# A minibinder against a PilT domain-containing protein

The starting design is a 70-residue helical minibinder, and its target is a PilT domain-containing protein from Methylocystaceae, possibly a single domain of it.

Target sequence: MRCFIDTNILVYLRDRRSPAKTEQATVWVGELSDHEGLVVSPQVINEFTAVLTRKLKMFSLAEVEPMVAEIGRWCDAPLTFETSTLAFGVHERFGFAWWDSLIVASALQSNCDLLLSEDMSHGQRMGPLMTINPFLVRPDEILSQD

Starting design: MTEEERVLARVYRAARREARRSGNRKRAREKERAYRRVERGEPTEPDLWVAILAAGRFGLGRRLRRALRQ

Structure prediction before any mutation:
């Protein structure tokens, strides 16, 4: 099972203001990492970098680079012109905001089964892809044994 | 040594070995420096972030999460 991880899930891994979300994010990322099921795109990497260096101002680019090197191991989803073209169709069909439509397009192009996101409707299906809010369910409730 | 320090050291020992096997000298030096900081009980916040991101592929994710809640 391949699960695309939205940016804020990764940020919650060390968000001391939200210990319950940190716990859930860590459980999900840990389970998916153990089974090679975790997927991100260049958009997620770029957003993660911008959040930590610009929005939250927690780290320099030099400090974030080794974190991005770890996340890059999961960067299987594309961000190409075709991704953007597909995102217009996603927006039209499902009504997501642009950046969310682009995330969905990347997840579809990388054959993901799940998209983990706090901000999208839990359980919404988009063809073969289904959104899951990882703060409402645990991995063992969703990741079935195959 | 605290449980946090022990688990972090295990993560970084594995990450260092991984980096050396890849032939990436820069990453190997970074992991070595981080390992030494951890052994002294002086991990930085970036060191903790890297460990959390890496721990799952070494089977240490749950153990590290539990240790860091203390």
């Amino acid at each position: 099972m391949r699960c695309f991880i939205d940016t804020n899930i990764l940020v919650y891994l060390r968000d001391r203001r939200s210990p319950a979300k940190t716990e859930q994010a860590t459980v999900w990322v840990g389970e998916l990492s153990d089974h090679e099921g975790l997927v991100v795109s260049p958009q997620v990497i770029n957003e993660f970098t911008a959040v930590l260096t610009r929005k939250l101002k927690m780290f320099s680019l030099a400090e974030v680079e080794p974190m991005v090197a770890e996340i890059g191991r999961w960067c299987d989803a594309p961000l190409t012109f075709e991704t953007s073209t597909l995102a217009f169709g996603v927006h039209e069909r499902f009504g997501f905001a642009w950046w969310d439509s682009l995330i969905v397009a990347s997840a579809l192009q990388s054959n993901c089964d799940l998209l983990l996101s706090e901000d999208m409707s839990h359980g919404q299906r988009m063809g073969p892809l289904m959104t899951i809010n990882p703060f409402l369910v645990r991995p063992d409730e969703i990741l079935s044994q195959d | 040594m605290t449980e946090e320090e022990r688990v972090l050291a295990r993560v970084y020992r594995a990450a260092r070995r991984e980096a050396r096997r890849s032939g990436n000298r820069k990453r190997a030096r970074e992991k070595e420096r981080a390992y030494r900081r951890v052994e002294r009980g002086e991990p930085t916040e970036p060191d903790l972030w890297v460990a959390i991101l890496a721990a799952g592929r070494f089977g240490l994710g749950r153990r590290l999460r539990r240790a860091l809640r203390q």

The binder's third helix lays Trp49, Val50, Ile52 and Leu53 against a largely helical surface that includes target Leu13, Arg14, Phe59 and Met67. Its first and second helices form salt bridges with target Glu65, Glu70 and Arg73, while its fourth reaches target Glu23 and Thr26.

All structures and binding effects here come from computation, not measurement. Each step is compared with the reference, the best design up to that point. Residues belong to the binder unless marked as the target's.

## The charged rim and its neighbors

Problem: Glu18, Arg27 and Arg57 form salt bridges with target Arg73, Glu65 and Glu70, respectively. What follows from Glu18→Phe, Arg27→Phe and Arg57→Phe together?

Solution: The variant underperforms badly in silico and cannot be placed reliably on the target. Aromatic rings probably suit this charged surface poorly, though no single substitution can be blamed.

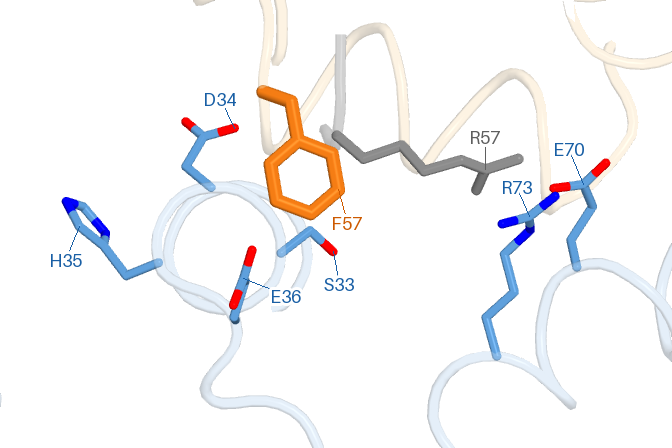
Arg57→Phe, overlaid on the earlier pose near target Glu70 and Arg73, with the old side chain gray, the new one orange and target residues blue. The close-ups each come from a single predicted structure, whose polar contacts are dashed; the text goes by what most predictions agree on, which may be fewer bonds.

Problem: Gly56 only grazes target Ser33 and Asp34. How does Gly56→Phe fare?

Solution: It is predicted to weaken binding greatly, and the binding mode becomes uncertain. The ring may lack room in these surroundings.

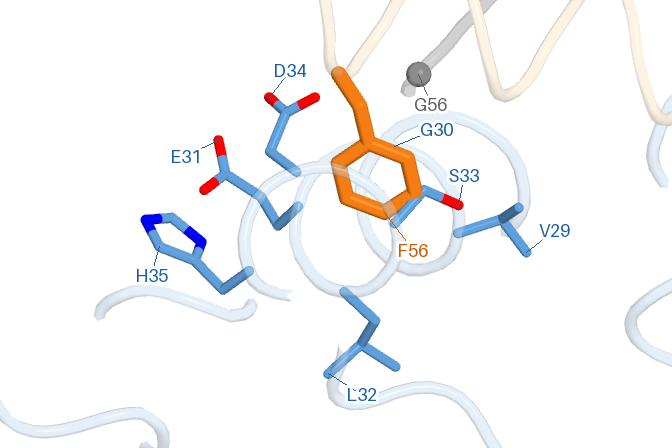
Gly56→Phe, overlaid on the earlier pose near target Gly30, Ser33 and Asp34.

Problem: Arg27 pairs with target Glu65, Ala54 brushes target Glu70, and Arg62 pairs with target Glu31. What do Arg27→Phe, Ala54→Pro and Arg62→Leu do?

Solution: Together they underperform severely in silico, leaving no trustworthy complex. Proline could disrupt the third helix, but the lost charges may also contribute.

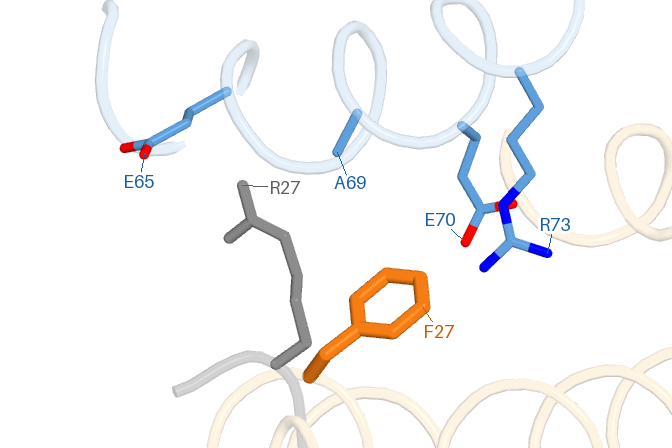
Arg27→Phe near target Glu65 and Ala69.

Problem: Glu30 sits near another negative charge, target Glu65. What is the effect of Glu30→Leu?

Solution: The substitution is predicted to weaken binding. Leu30 finds no lasting partner on the target, and the contacts do not explain why removing an apparent repulsion carries a cost.

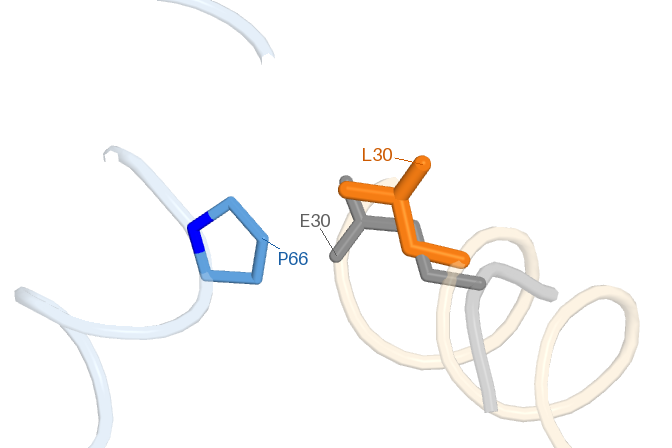
Glu30→Leu near target Pro66.

Problem: Arg57 bridges to target Glu70 and lies against target Arg73, despite their matching charges. What happens with Arg57→Met?

Solution: This step underperforms by a wide margin in silico and yields no dependable placement. Methionine keeps a long chain but has no charge or hydrogen-bond donor, suggesting that this site needs a suitable polar group.

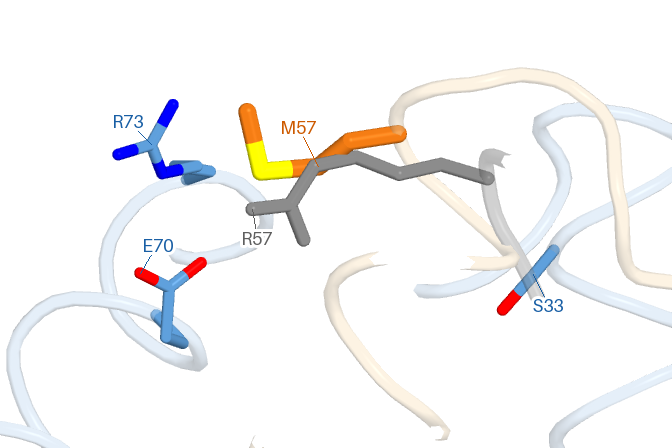
Arg57→Met near target Glu70 and Arg73.

Problem: Arg27 reaches across to pair with target Glu65. How does Arg27→Thr compare?

Solution: Predicted binding is about unchanged, and the reference stays. Thr27 makes no persistent target contact, while Arg65 gains a salt bridge with target Asp34. The bridge at position 27 appears dispensable.

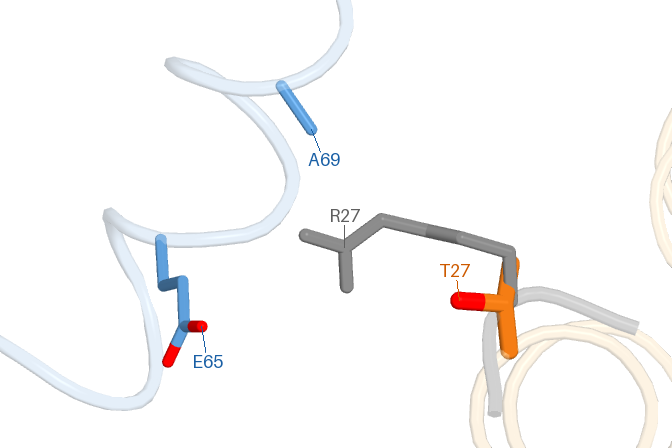
Arg27→Thr near target Glu65 and Ala69.

## The third helix and its flanks

Problem: Ser22 has no regular target partner, Pro46 rests on target Phe59, Glu63 and Met67, and Arg57 meets target Glu70 and Arg73. What comes of Ser22→Arg, Pro46→Ala and Arg57→His?

Solution: The combination is predicted to strengthen binding and becomes the reference. His57 rests against target Arg73 and hydrogen-bonds to it, Ala46 keeps the contact with target Phe59, and Arg22 brings a positive charge near target Arg73. Compact, mostly neutral histidine may suit that arginine better, but the credit cannot be divided.

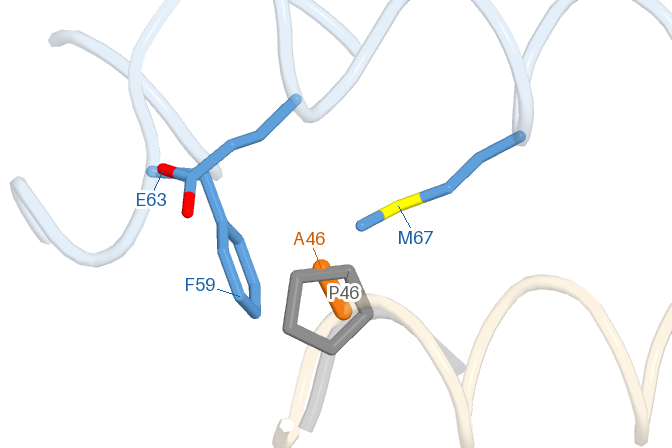
Pro46→Ala near target Phe59, Glu63 and Met67.

Problem: Glu30 lies by target Glu65 and Pro66, Glu45 pairs with target Arg14 and Arg16, and Trp49 nestles among target residues including Val11, Phe48, Phe59 and Met67. How do Glu30→Lys, Glu45→Tyr and Trp49→Leu perform?

Solution: They are predicted to weaken binding sharply, and no convincing complex emerges. Leucine probably underfills the tryptophan's pocket and tyrosine cannot form salt bridges, though these effects are not separated from that of Lys30.

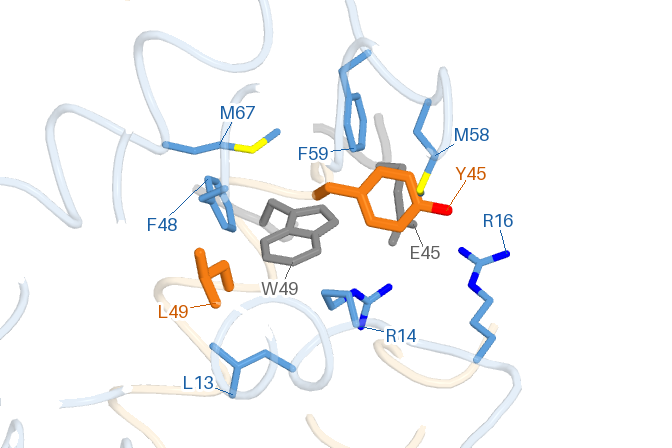
Trp49→Leu and Glu45→Tyr, overlaid on the earlier pose near target Arg14, Arg16, Phe48, Phe59 and Met67.

Problem: Ala46 touches target Phe59, Leu48 leans on target Arg14, and Val50 covers target Pro66 and Met67. What results from Ala46→Ile, Leu48→Lys and Val50→Thr?

Solution: In silico, the trio underperforms heavily. Ile46 extends to target Glu63 and Met67, but Lys48 sets a positive charge beside target Arg14, and Thr50 trades valine's nonpolar partners for target Glu70. Repulsion and poorer hydrophobic packing are both plausible causes.

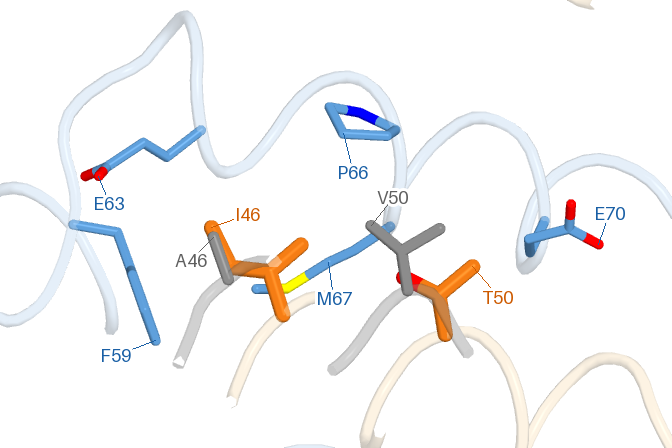
Ala46→Ile and Val50→Thr near target Phe59, Glu63, Pro66, Met67 and Glu70.

Problem: Glu30 touches target Pro66 and remains close to target Glu65. What does the charge reversal Glu30→Arg do?

Solution: It underperforms the reference in silico. Arg30 still touches target Pro66 but forms no bridge with target Glu65, and Arg27 shifts from that glutamate toward target Glu70 and Arg73. Since leucine also fared worse, Glu30 may help organize the binder's own positive side chains.

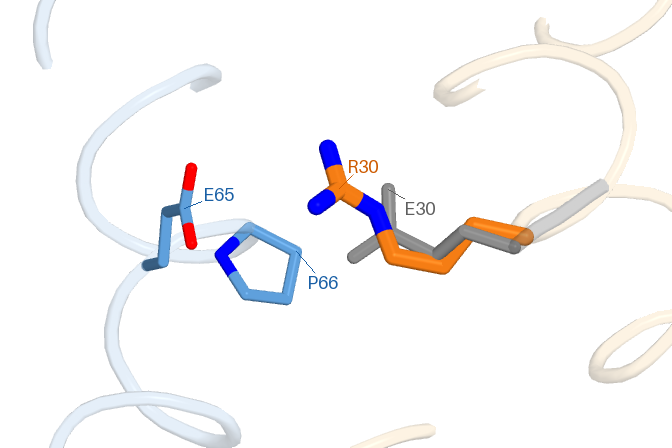
Glu30→Arg near target Glu65 and Pro66.

Problem: His57 lies against target Arg73 and hydrogen-bonds to it. What is the result of His57→Asp?

Solution: The substitution is predicted to weaken binding substantially. Asp57 forms a salt bridge with target Arg73, but it also approaches the negative target Glu70, and Glu18 loses its own bridge to that arginine. The site seems to prefer a polar group without negative charge.

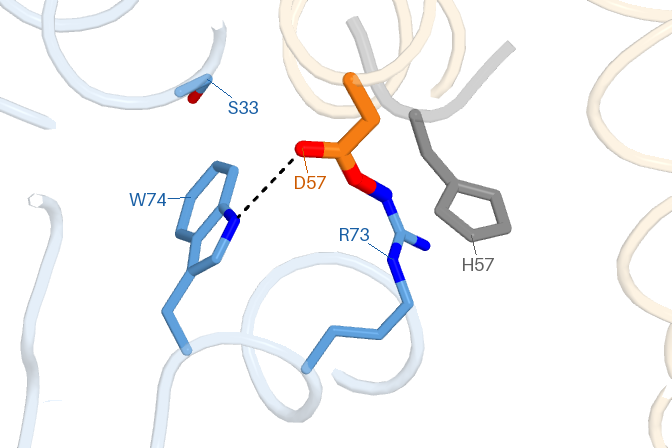
His57→Asp near target Arg73 and Trp74.

Problem: Leu48 rests along target Arg14. How does its isomer do, in Leu48→Ile?

Solution: The variant outperforms in silico and is carried forward as the reference. Ile48 keeps the same partner, Ile52 regains a contact with target Leu13, and Leu53 leaves target Trp74. Arg65 switches its salt bridge from target Asp34 to target Glu23. The different branching may subtly reseat the helix.

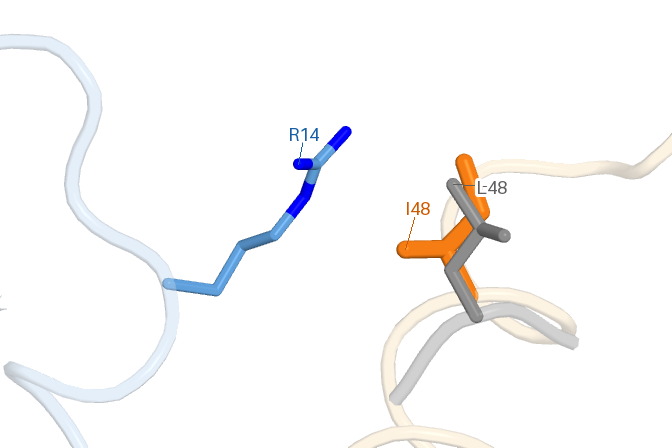
Leu48→Ile beside target Arg14.

Problem: Gly56 still makes only faint contact with target Ser33 and Asp34. What does Gly56→Phe do in the present reference?

Solution: Here it is predicted to strengthen binding, and the variant becomes the reference. Phe56 settles among target Leu13, Thr26, Val29, Gly30 and Trp74, probably burying nonpolar surface that glycine left open. His57 also gains a hydrogen bond to the backbone of target Glu70.

The same substitution fared far worse in the starting design. The intervening changes, perhaps His57 next door or Ile48, may have made room for the ring.

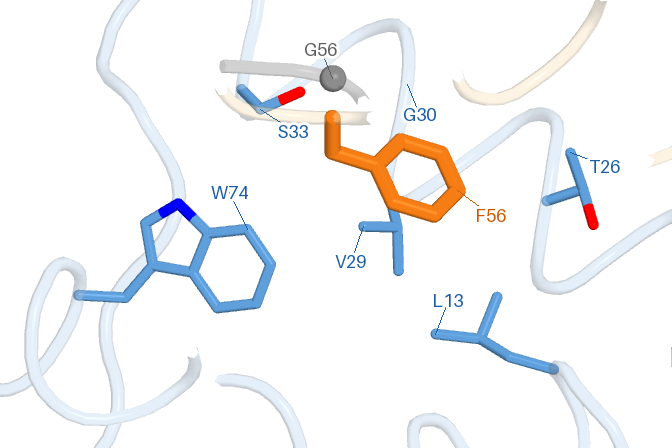
Gly56→Phe among target Leu13, Thr26, Val29, Gly30 and Trp74.

## Around target Glu65 and Glu70

Problem: Arg27 forms its salt bridge with target Glu65. What changes with Arg27→Tyr?

Solution: The two designs perform about equally in silico, so arginine is retained. Tyr27 hydrogen-bonds to target Glu65 and touches target Ala69. As with threonine, the result suggests a tolerant position.

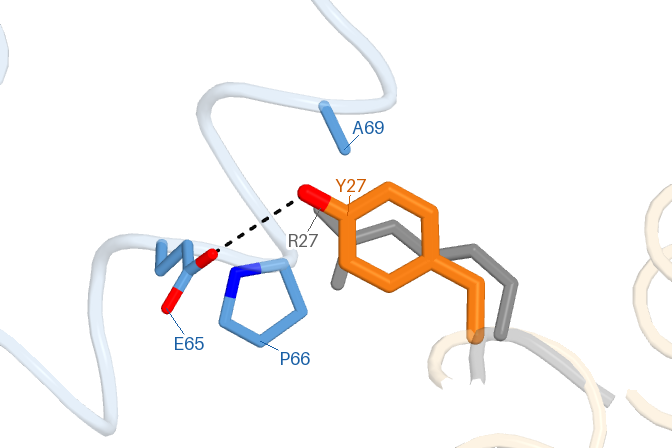
Arg27→Tyr near target Glu65 and Ala69.

Problem: Leu53 fits against target Met67, Glu70 and Ile71. How does Leu53→Glu turn out?

Solution: It is predicted to weaken binding drastically, and the binder's position is no longer well defined. Burying a carboxylate among nonpolar groups, next to another glutamate, is likely to be costly.

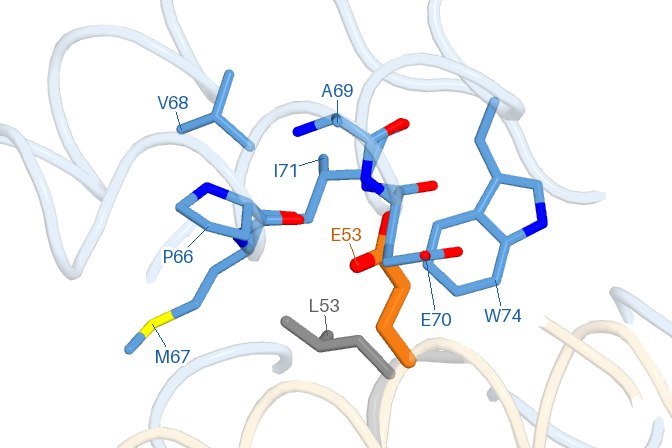
Leu53→Glu, overlaid on the earlier pose near target Met67, Glu70 and Ile71.

Problem: Lys31, in the second helix, pairs with target Glu70. What follows from Lys31→Pro?

Solution: This step underperforms in silico. Pro31 holds no consistent target contact, and both Lys26 and Arg27 lose their bridges to target Glu65. Besides removing a charge, proline probably distorts the helix that presents them.

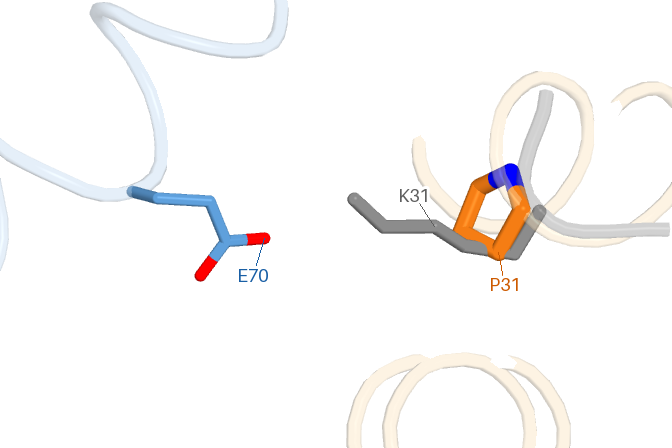
Lys31→Pro near target Glu70.

Problem: Ala54 now sits against target Glu70. What does Ala54→Lys bring?

Solution: The substitution is predicted to weaken binding. Lys54 forms a salt bridge with target Glu70, but Lys31 loses its bridge to that residue, and Lys26 loses its bridge to target Glu65. The new lysine seems to displace existing pairs.

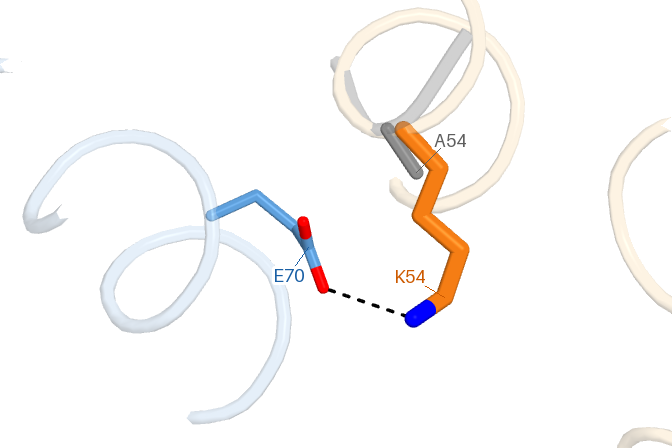
Ala54→Lys beside target Glu70.

## The interface as a whole

The best design carries Ser22→Arg, Pro46→Ala, Leu48→Ile, Gly56→Phe and Arg57→His. It far outperforms the start in silico, with a confidently predicted interface.

Final design: MTEEERVLARVYRAARREARRRGNRKRAREKERAYRRVERGEPTEADIWVAILAAFHFGLGRRLRRALRQ

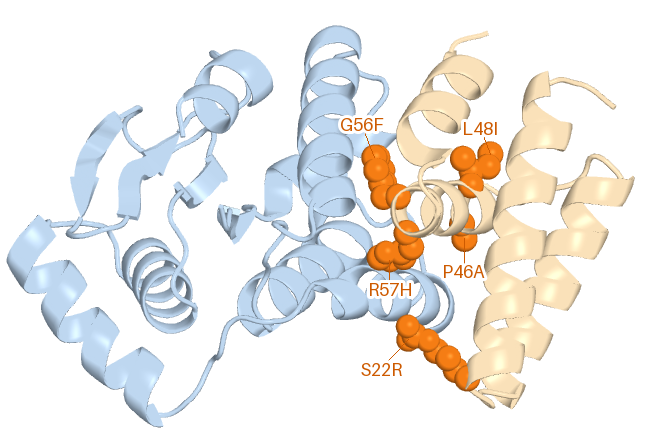
The final complex, with the target pale blue, the binder pale orange and the side chains that differ from the start shown as orange spheres.

The predictions favor a hydrophobic face on the third helix. Trp49 fills the pocket around target Phe48, Phe59 and Met67, and Val50 covers target Pro66, although neither is tested alone. Position 53 calls for a nonpolar side chain, and position 48 prefers isoleucine to leucine beside target Arg14. Phenylalanine at 56 helps near target Leu13 and Trp74, but only in a compatible background.

At the rim, the predictions favor a hydrogen-bonding residue without negative charge at 57, such as histidine, along with a small Ala54, Glu30, and Lys31 paired with target Glu70. Position 27 accepts arginine, threonine or tyrosine. They disfavor charge in the hydrophobic core, proline in the middle of contact helices, wholesale replacement of rim charges with nonpolar groups, and new salt bridges that compete with existing ones.